# Designing a minibinder for a Caulobacteraceae organic solvent tolerance-like N-terminal domain-containing protein

Target sequence: MRKVTTITAAMVALALGAGAAQAQIAPRSNAPVDIAADQSDFLTQECRSIWKGDVEALQARTRLRAQTLNVYAVKKGDECGETDRLVAEGNVYYVEADRTVRADTAVYTARAETITLTGNVVVVQGKSVARAERVVINLQTGQSQMFAGSKGRGSKNRVRGIFYPAGNPG

Starting binder: MAMRMRLRVRAPAGIEEFLEELRRRFPEAEISYERESEDVITIVVESSDNNDFMKIGGELQGFINAAEARRRRRRRRRSS

The two are predicted to dock like this:
Amino acid sequence: MRKVTTITAAMVALALGAGAAQAQIAPRSNAPVDIAADQSDFLTQECRSIWKGDVEALQARTRLRAQTLNVYAVKKGDECGETDRLVAEGNVYYVEADRTVRADTAVYTARAETITLTGNVVVVQGKSVARAERVVINLQTGQSQMFAGSKGRGSKNRVRGIFYPAGNPG
Amino acid sequence: MAMRMRLRVRAPAGIEEFLEELRRRFPEAEISYERESEDVITIVVESSDNNDFMKIGGELQGFINAAEARRRRRRRRRSS
């Protein structure tokens, strides 16, 4: 009688589990996204939640603060699927261990795996300060790109920064 | 990958029993709570199933809203 050596179900389960994504705000993280606010509303027919008042979303060591956060999930008939987009508005702060980004708005897009921060963007890292109109953070790599806004020919909106090397403890 | 909500709210009558019922109906979700005072409860919900997360959030908010509406009606009657 031959014993059939079966490929373990764990390998199949791991492959299936890798396809489901929830909201992400921290680069390379699968930690839960923890949302706190003064009030919330759950629009289950739209698969959307609205968070207002001192909103704070935490994942691992990354924090996103805003006045309002909209969380959108794909609608699948009567049910809600994976998170598709997060839209944070109002004095947005994206805070990492050694970098803080201030903006008017931040948008997480699941398909692009990015957070795009726009509007009066200020990036502070150590003693270095940079200003931009848009910053795109790649959530796969943690790398960011900065863009100046364009208002036509001869625009004075440019990415500007003051950069200091890592220095003496203050 | 999971979502978590943290709500600190005025504690409606029967909120603990309601949360225990949600825990039974959604066994894969993590629902915890701590009554901080007679009037205040902190509620934490975590789920890796976004559909359950939305359903729990909607039912919880509905329970809280209904309790607030009843409280407002009682205050108006007593004030008039």

All structures here are generated by a model, and binding effects are predicted from them, not measured.

## The first strand and second helix

The first mutant changes the binder's arginine 4 to methionine, glutamate 46 to serine and glycine 58 to asparagine. Predicted affinity falls. In the baseline, the starting design, Arg4 pairs its backbone with target Val33 and Ile35 and forms a salt bridge to Asp34, while Glu46 rests against target Pro32. The mutant cannot be placed reliably, but methionine's lack of charge is a plausible cause.

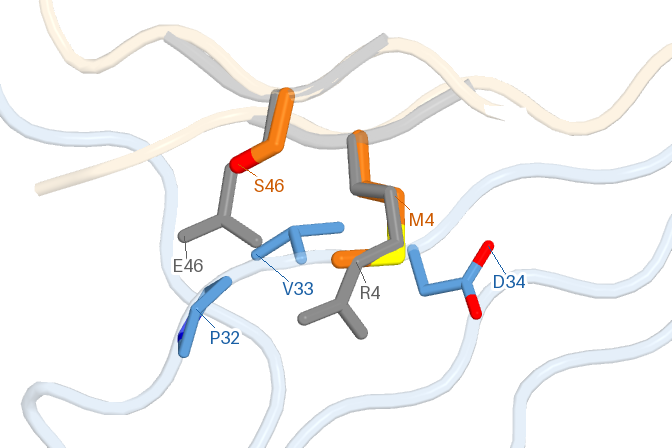
Arginine 4 to methionine and glutamate 46 to serine near target Pro32, Val33 and Asp34, with old side chains gray, new ones orange and target residues blue. Throughout, dashed lines are the polar contacts of just the one model drawn; only those that persist from model to model count as bonds in the text.

Changing methionine 5 to glutamine, arginine 6 to lysine and asparagine 51 to glutamine is expected to reduce affinity greatly. Binder Met5 lies against target Phe42 and Trp51, and Arg6 also bridges to target Asp34. No dependable pose emerges. Lysine keeps the charge, but polar glutamine probably suits the aromatic patch poorly.

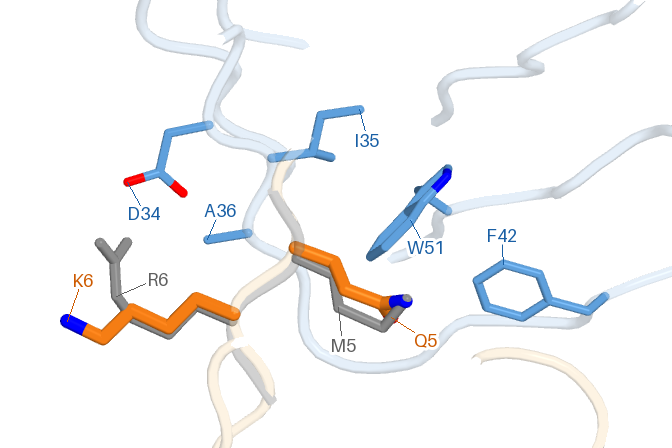
Arginine 6 to lysine and methionine 5 to glutamine, with target Asp34, Phe42 and Trp51.

With methionine 3 to lysine, asparagine 51 to serine and methionine 54 to tyrosine, the design is far less likely to bind, by the model. Binder Met3 touches target Ala23, Val33 and Ile35, and Met54 nestles among target Phe42, Thr44, Cys47 to Ser49 and Cys80. The new pose is uncertain, but burying a charge or hydroxyl at these sites could be costly.

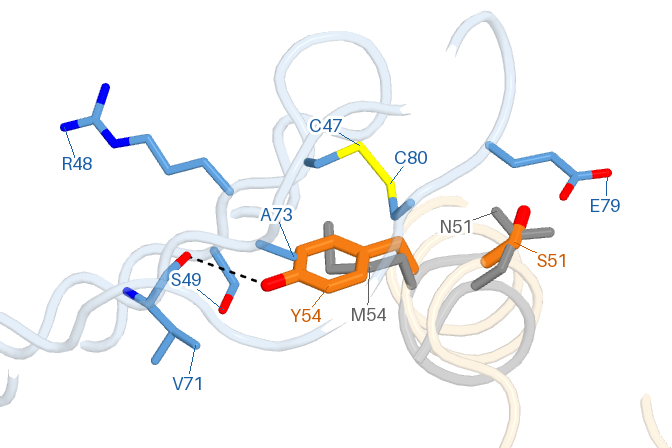
Methionine 54 to tyrosine and asparagine 51 to serine, with target Cys47, Ser49, Glu79 and Cys80.

Arginine 4 to histidine, asparagine 51 to glycine and glutamine 61 to tyrosine give what is expected to be a much weaker binder. The model finds no convincing arrangement. Each change removes a useful polar group: binder Arg4 reaches target Asp34, Asn51 hydrogen-bonds to the target Cys80 backbone, and Gln61 bonds to target Ser40.

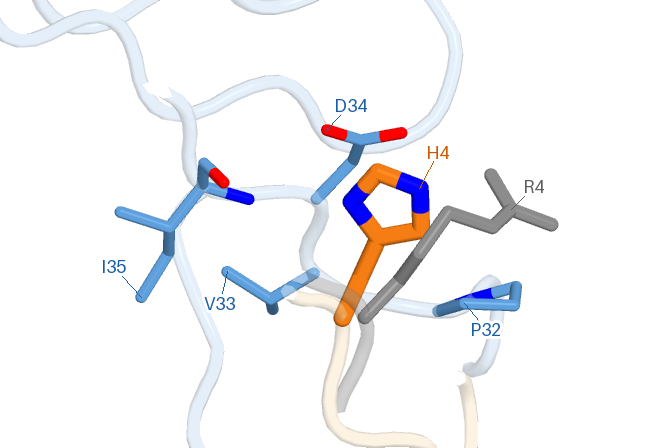
Arginine 4 to histidine, overlaid on the baseline pose beside target Pro32 to Ile35.

## The helix face and neighboring loop

Next come aspartate 49 to asparagine, glycine 58 to alanine and arginine 76 to glycine. Predicted binding is improved, and this becomes the baseline. Binder positions 49 and 76 make no lasting contact before or after, and Ala58 only grazes target Phe42 and Thr44, as glycine did. The contacts leave the gain unexplained, though alanine may steady the helix.

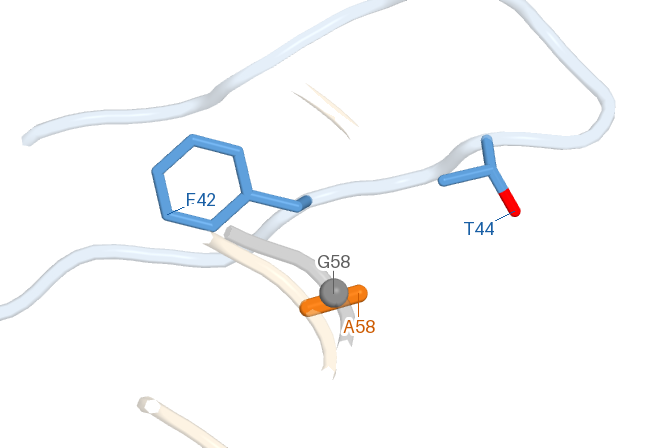
Glycine 58 to alanine beside target Phe42 and Thr44.

Predicted affinity falls steeply with glutamate 46 to arginine and alanine 58 to methionine. Both original residues merely brush the target, at Pro32 and at Phe42 and Thr44 respectively, and the mutant has no trustworthy pose. Light contact need not mean spare room, and methionine may crowd the helix face.

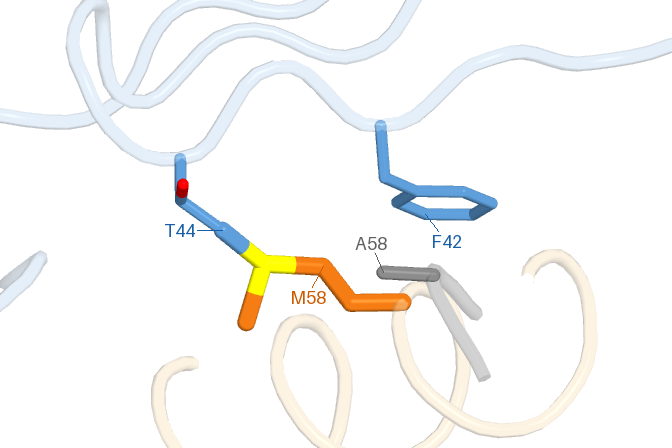
Alanine 58 to methionine, with target Phe42 and Thr44.

A mutant combining arginine 4 to asparagine, glycine 57 to leucine and alanine 58 to phenylalanine is much less likely to bind, by the model. Its placement is unresolved. It gives up the charge facing target Asp34 and adds bulk where small residues skim target Phe42, and either could be responsible.

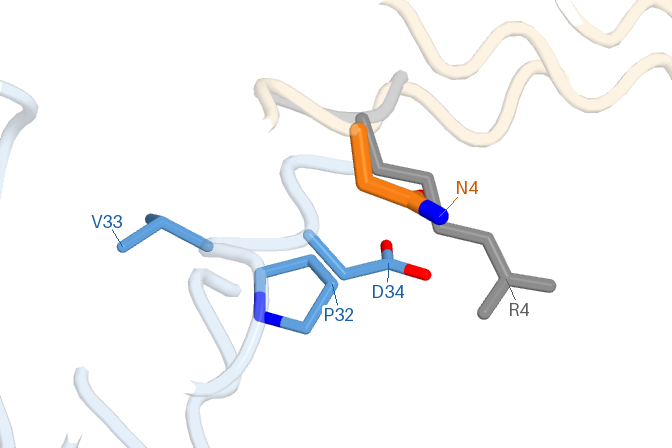
Arginine 4 to asparagine, superposed on the baseline pose near target Pro32, Val33 and Asp34.

Serine 48 to glutamate, asparagine 49 back to aspartate and methionine 54 to phenylalanine leave predicted binding sharply reduced. Binder Phe54 keeps most of methionine's neighbors, exchanging target Thr44 for Ala73. Glu48 loses serine's faint contact with target Gln22, and the backbone bond from binder Ala2 to target Val33 disappears. The added negative charges may be unwelcome, although neither touches the target steadily.

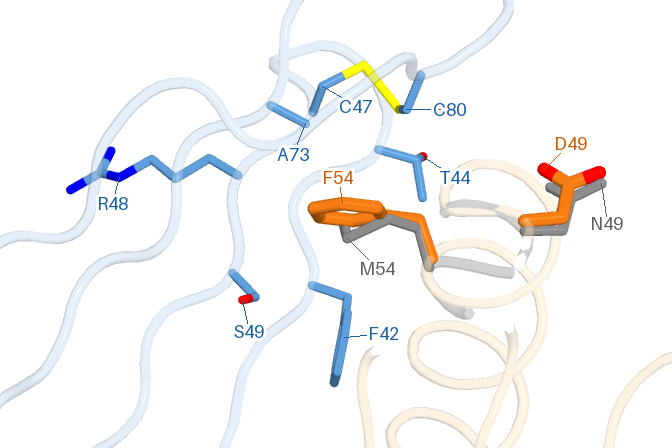
Methionine 54 to phenylalanine and asparagine 49 to aspartate, with target Phe42, Thr44, Ala73 and Cys80.

Pairing arginine 4 to methionine with asparagine 50 to glutamine is expected to reduce affinity substantially. The model cannot settle on a pose. Besides the missing charge opposite target Asp34, the longer glutamine may overshoot the hydrogen bond that binder Asn50 makes to the target Gly81 backbone.

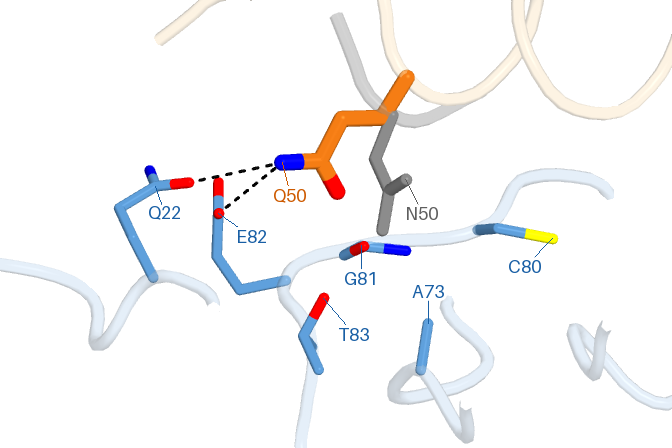
Asparagine 50 to glutamine near target Gln22, Gly81 and Thr83.

## The amino terminus and the aromatic patch

For methionine 1 to phenylalanine, phenylalanine 53 to isoleucine and alanine 58 to leucine, predicted affinity falls a long way. Binder Phe1 keeps target Gln22 but trades Asn30 and Ala31 for Ala23 and Val33. Ile53, like its predecessor, scarcely reaches target Phe42. Leu58 presses against target Thr44, and binder Gln61 loses target Ser40, suggesting that extra bulk displaces the helix.

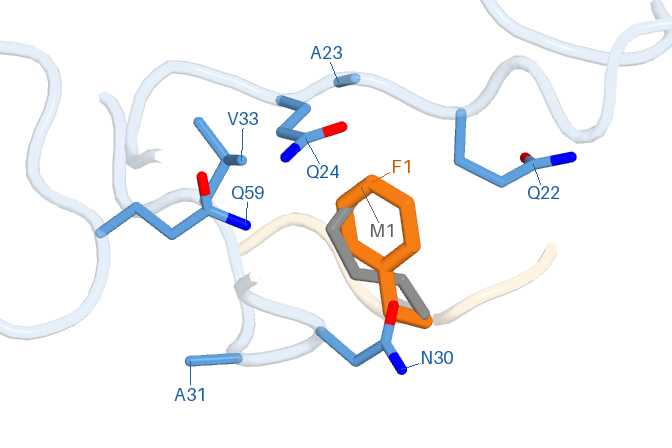
Methionine 1 to phenylalanine among target Gln22, Ala23, Asn30, Ala31 and Val33.

Methionine 1 to asparagine, alanine 2 to serine and phenylalanine 63 to histidine yield what is expected to be a far stronger binder, which becomes the baseline. Where methionine simply leaned on the target's loops, Asn1 hydrogen-bonds to the backbone of target Gln22, Ala23 and Ala31. Binder Ser48 and Asn50 also gain bonds to Gln22. Ser2 keeps the pairing with target Val33 but leaves Pro32, and position 63 stays out of contact. The polar network is the likeliest explanation, though no change is tested alone.

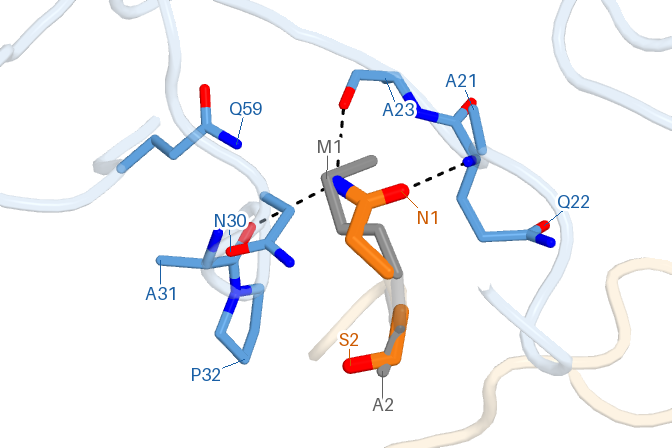
Methionine 1 to asparagine and alanine 2 to serine, with target Gln22, Ala23, Ala31 and Pro32.

Phenylalanine 53 to tryptophan with methionine 54 to phenylalanine is expected to enhance affinity, and both are carried forward. Binder Trp53 sits against target Phe42 and Trp51, which the smaller ring hardly reached. Phe54 gives up target Phe42 and Thr44 and gains Ala73. Binder Leu7 now meets target Trp51, while Met3 loses target Gln22 and Ile35. Phe54 also appeared in an earlier mutant with much lower predicted affinity, so its value probably depends on the accompanying changes.

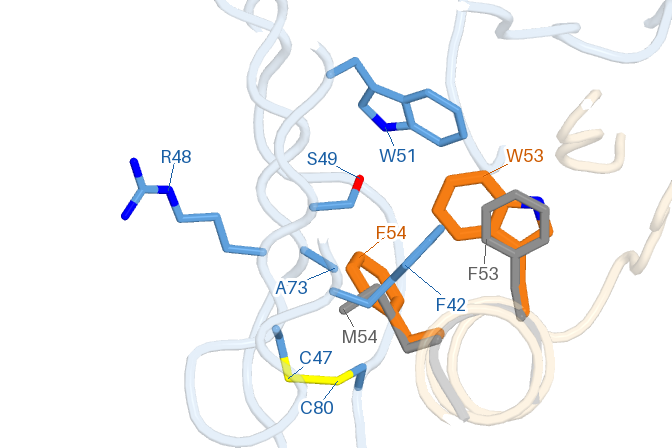
Methionine 54 to phenylalanine and phenylalanine 53 to tryptophan, with target Phe42, Trp51, Ala73 and Cys80.

## The strand edge and flanking contacts

Predicted binding is greatly reduced by methionine 3 to leucine, asparagine 51 to glutamine and glycine 57 to tyrosine. Binder Met3 touches target Val33, Asn51 grips the target Cys80 backbone, and Gly57 lies near target Phe42. Without a credible pose, I can only suspect that glutamine is too long or tyrosine too bulky.

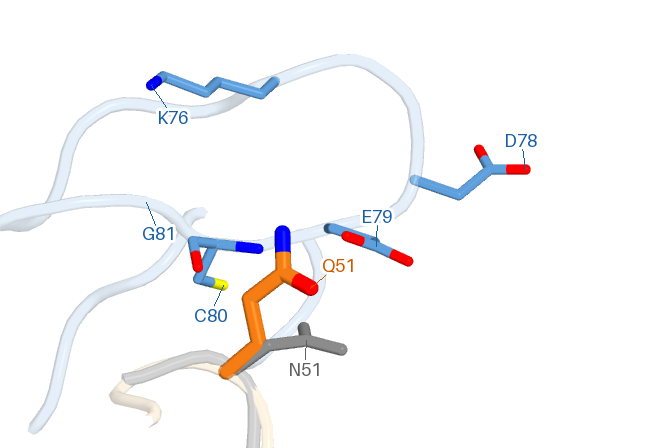
Asparagine 51 to glutamine, laid over the baseline pose near target Glu79, Cys80 and Gly81.

Changing arginine 4 to serine, arginine 6 to proline and serine 48 to aspartate makes binding far less likely, by the model. No reliable complex appears. Neither position 4 nor 6 can now bridge to target Asp34, and proline, lacking a backbone NH, probably disrupts strand pairing. Binder Ser48's backbone bond to target Gln22 may also suffer.

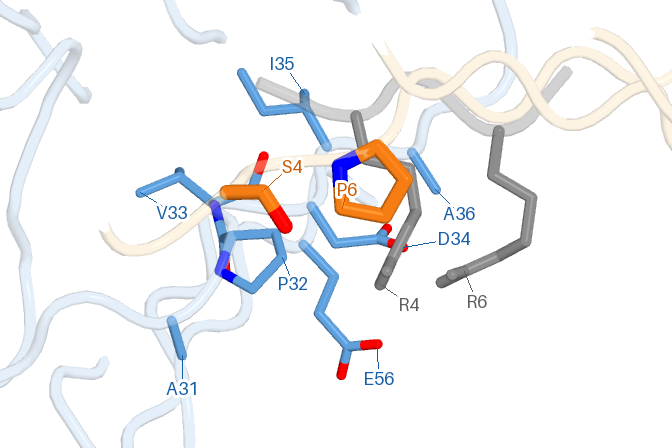
Arginine 6 to proline and arginine 4 to serine, mapped onto the baseline pose along target Val33 to Ala36.

Predicted affinity falls heavily with asparagine 1 to tyrosine, arginine 4 to tyrosine and glutamate 46 to tyrosine. Binder Tyr1 touches target Gln22 but loses asparagine's hydrogen bonds. Tyr4 preserves the strand pairing without the salt bridge, and Tyr46 leaves target Pro32. Ring contacts seem a poor substitute for these polar interactions.

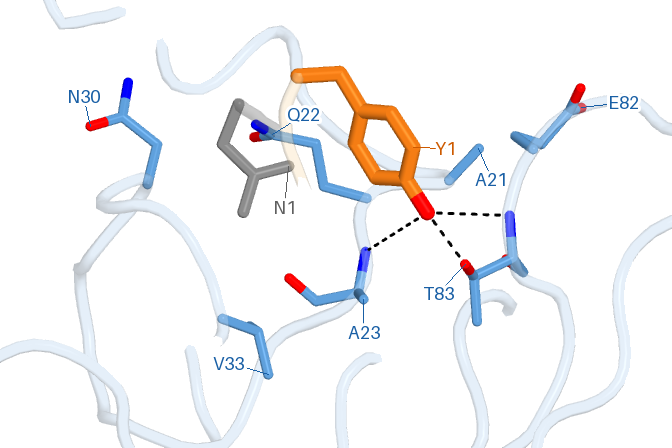
Asparagine 1 to tyrosine near target Gln22, Ala23 and Asn30.

## What this target wants

The best design is the baseline that gained Trp53 and Phe54, and it also carries Asn1, Ser2, Asn49, Ala58, His63 and Gly76. Its modelled interface is confident, and it is expected to be a far stronger binder than the starting design.

Final binder: NSMRMRLRVRAPAGIEEFLEELRRRFPEAEISYERESEDVITIVVESSNNNDWFKIGAELQGHINAAEARRRRRRGRRSS

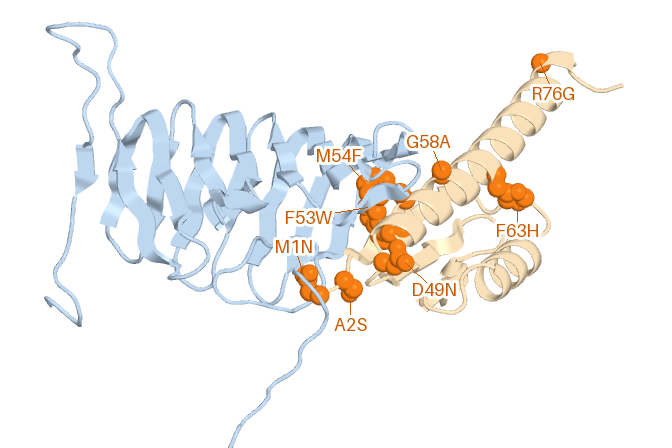
The final complex, with the target pale blue, the binder pale orange and side chains that differ from the start as orange spheres.

The predictions favor a binder strand paired with target Val33 and Ile35, with arginines at 4 and 6 facing Asp34 and hydrophobic residues at 3, 5 and 7. They favor a small amide at position 1 to bond with the target's loop backbone, and Trp53 with Phe54 to cover the target surface from Phe42 and Trp51 to Cys80. Binder Asn50 and Asn51 hold the target backbone at Gly81 and Cys80, while Gln61 meets target Ser40.

The model appears to disfavor rings at position 1, replacing Arg4 or Asn51, proline in the strand, acidic residues at 48, and anything larger than Gly57 or Ala58. Every mutant combines changes, so these preferences remain inferences.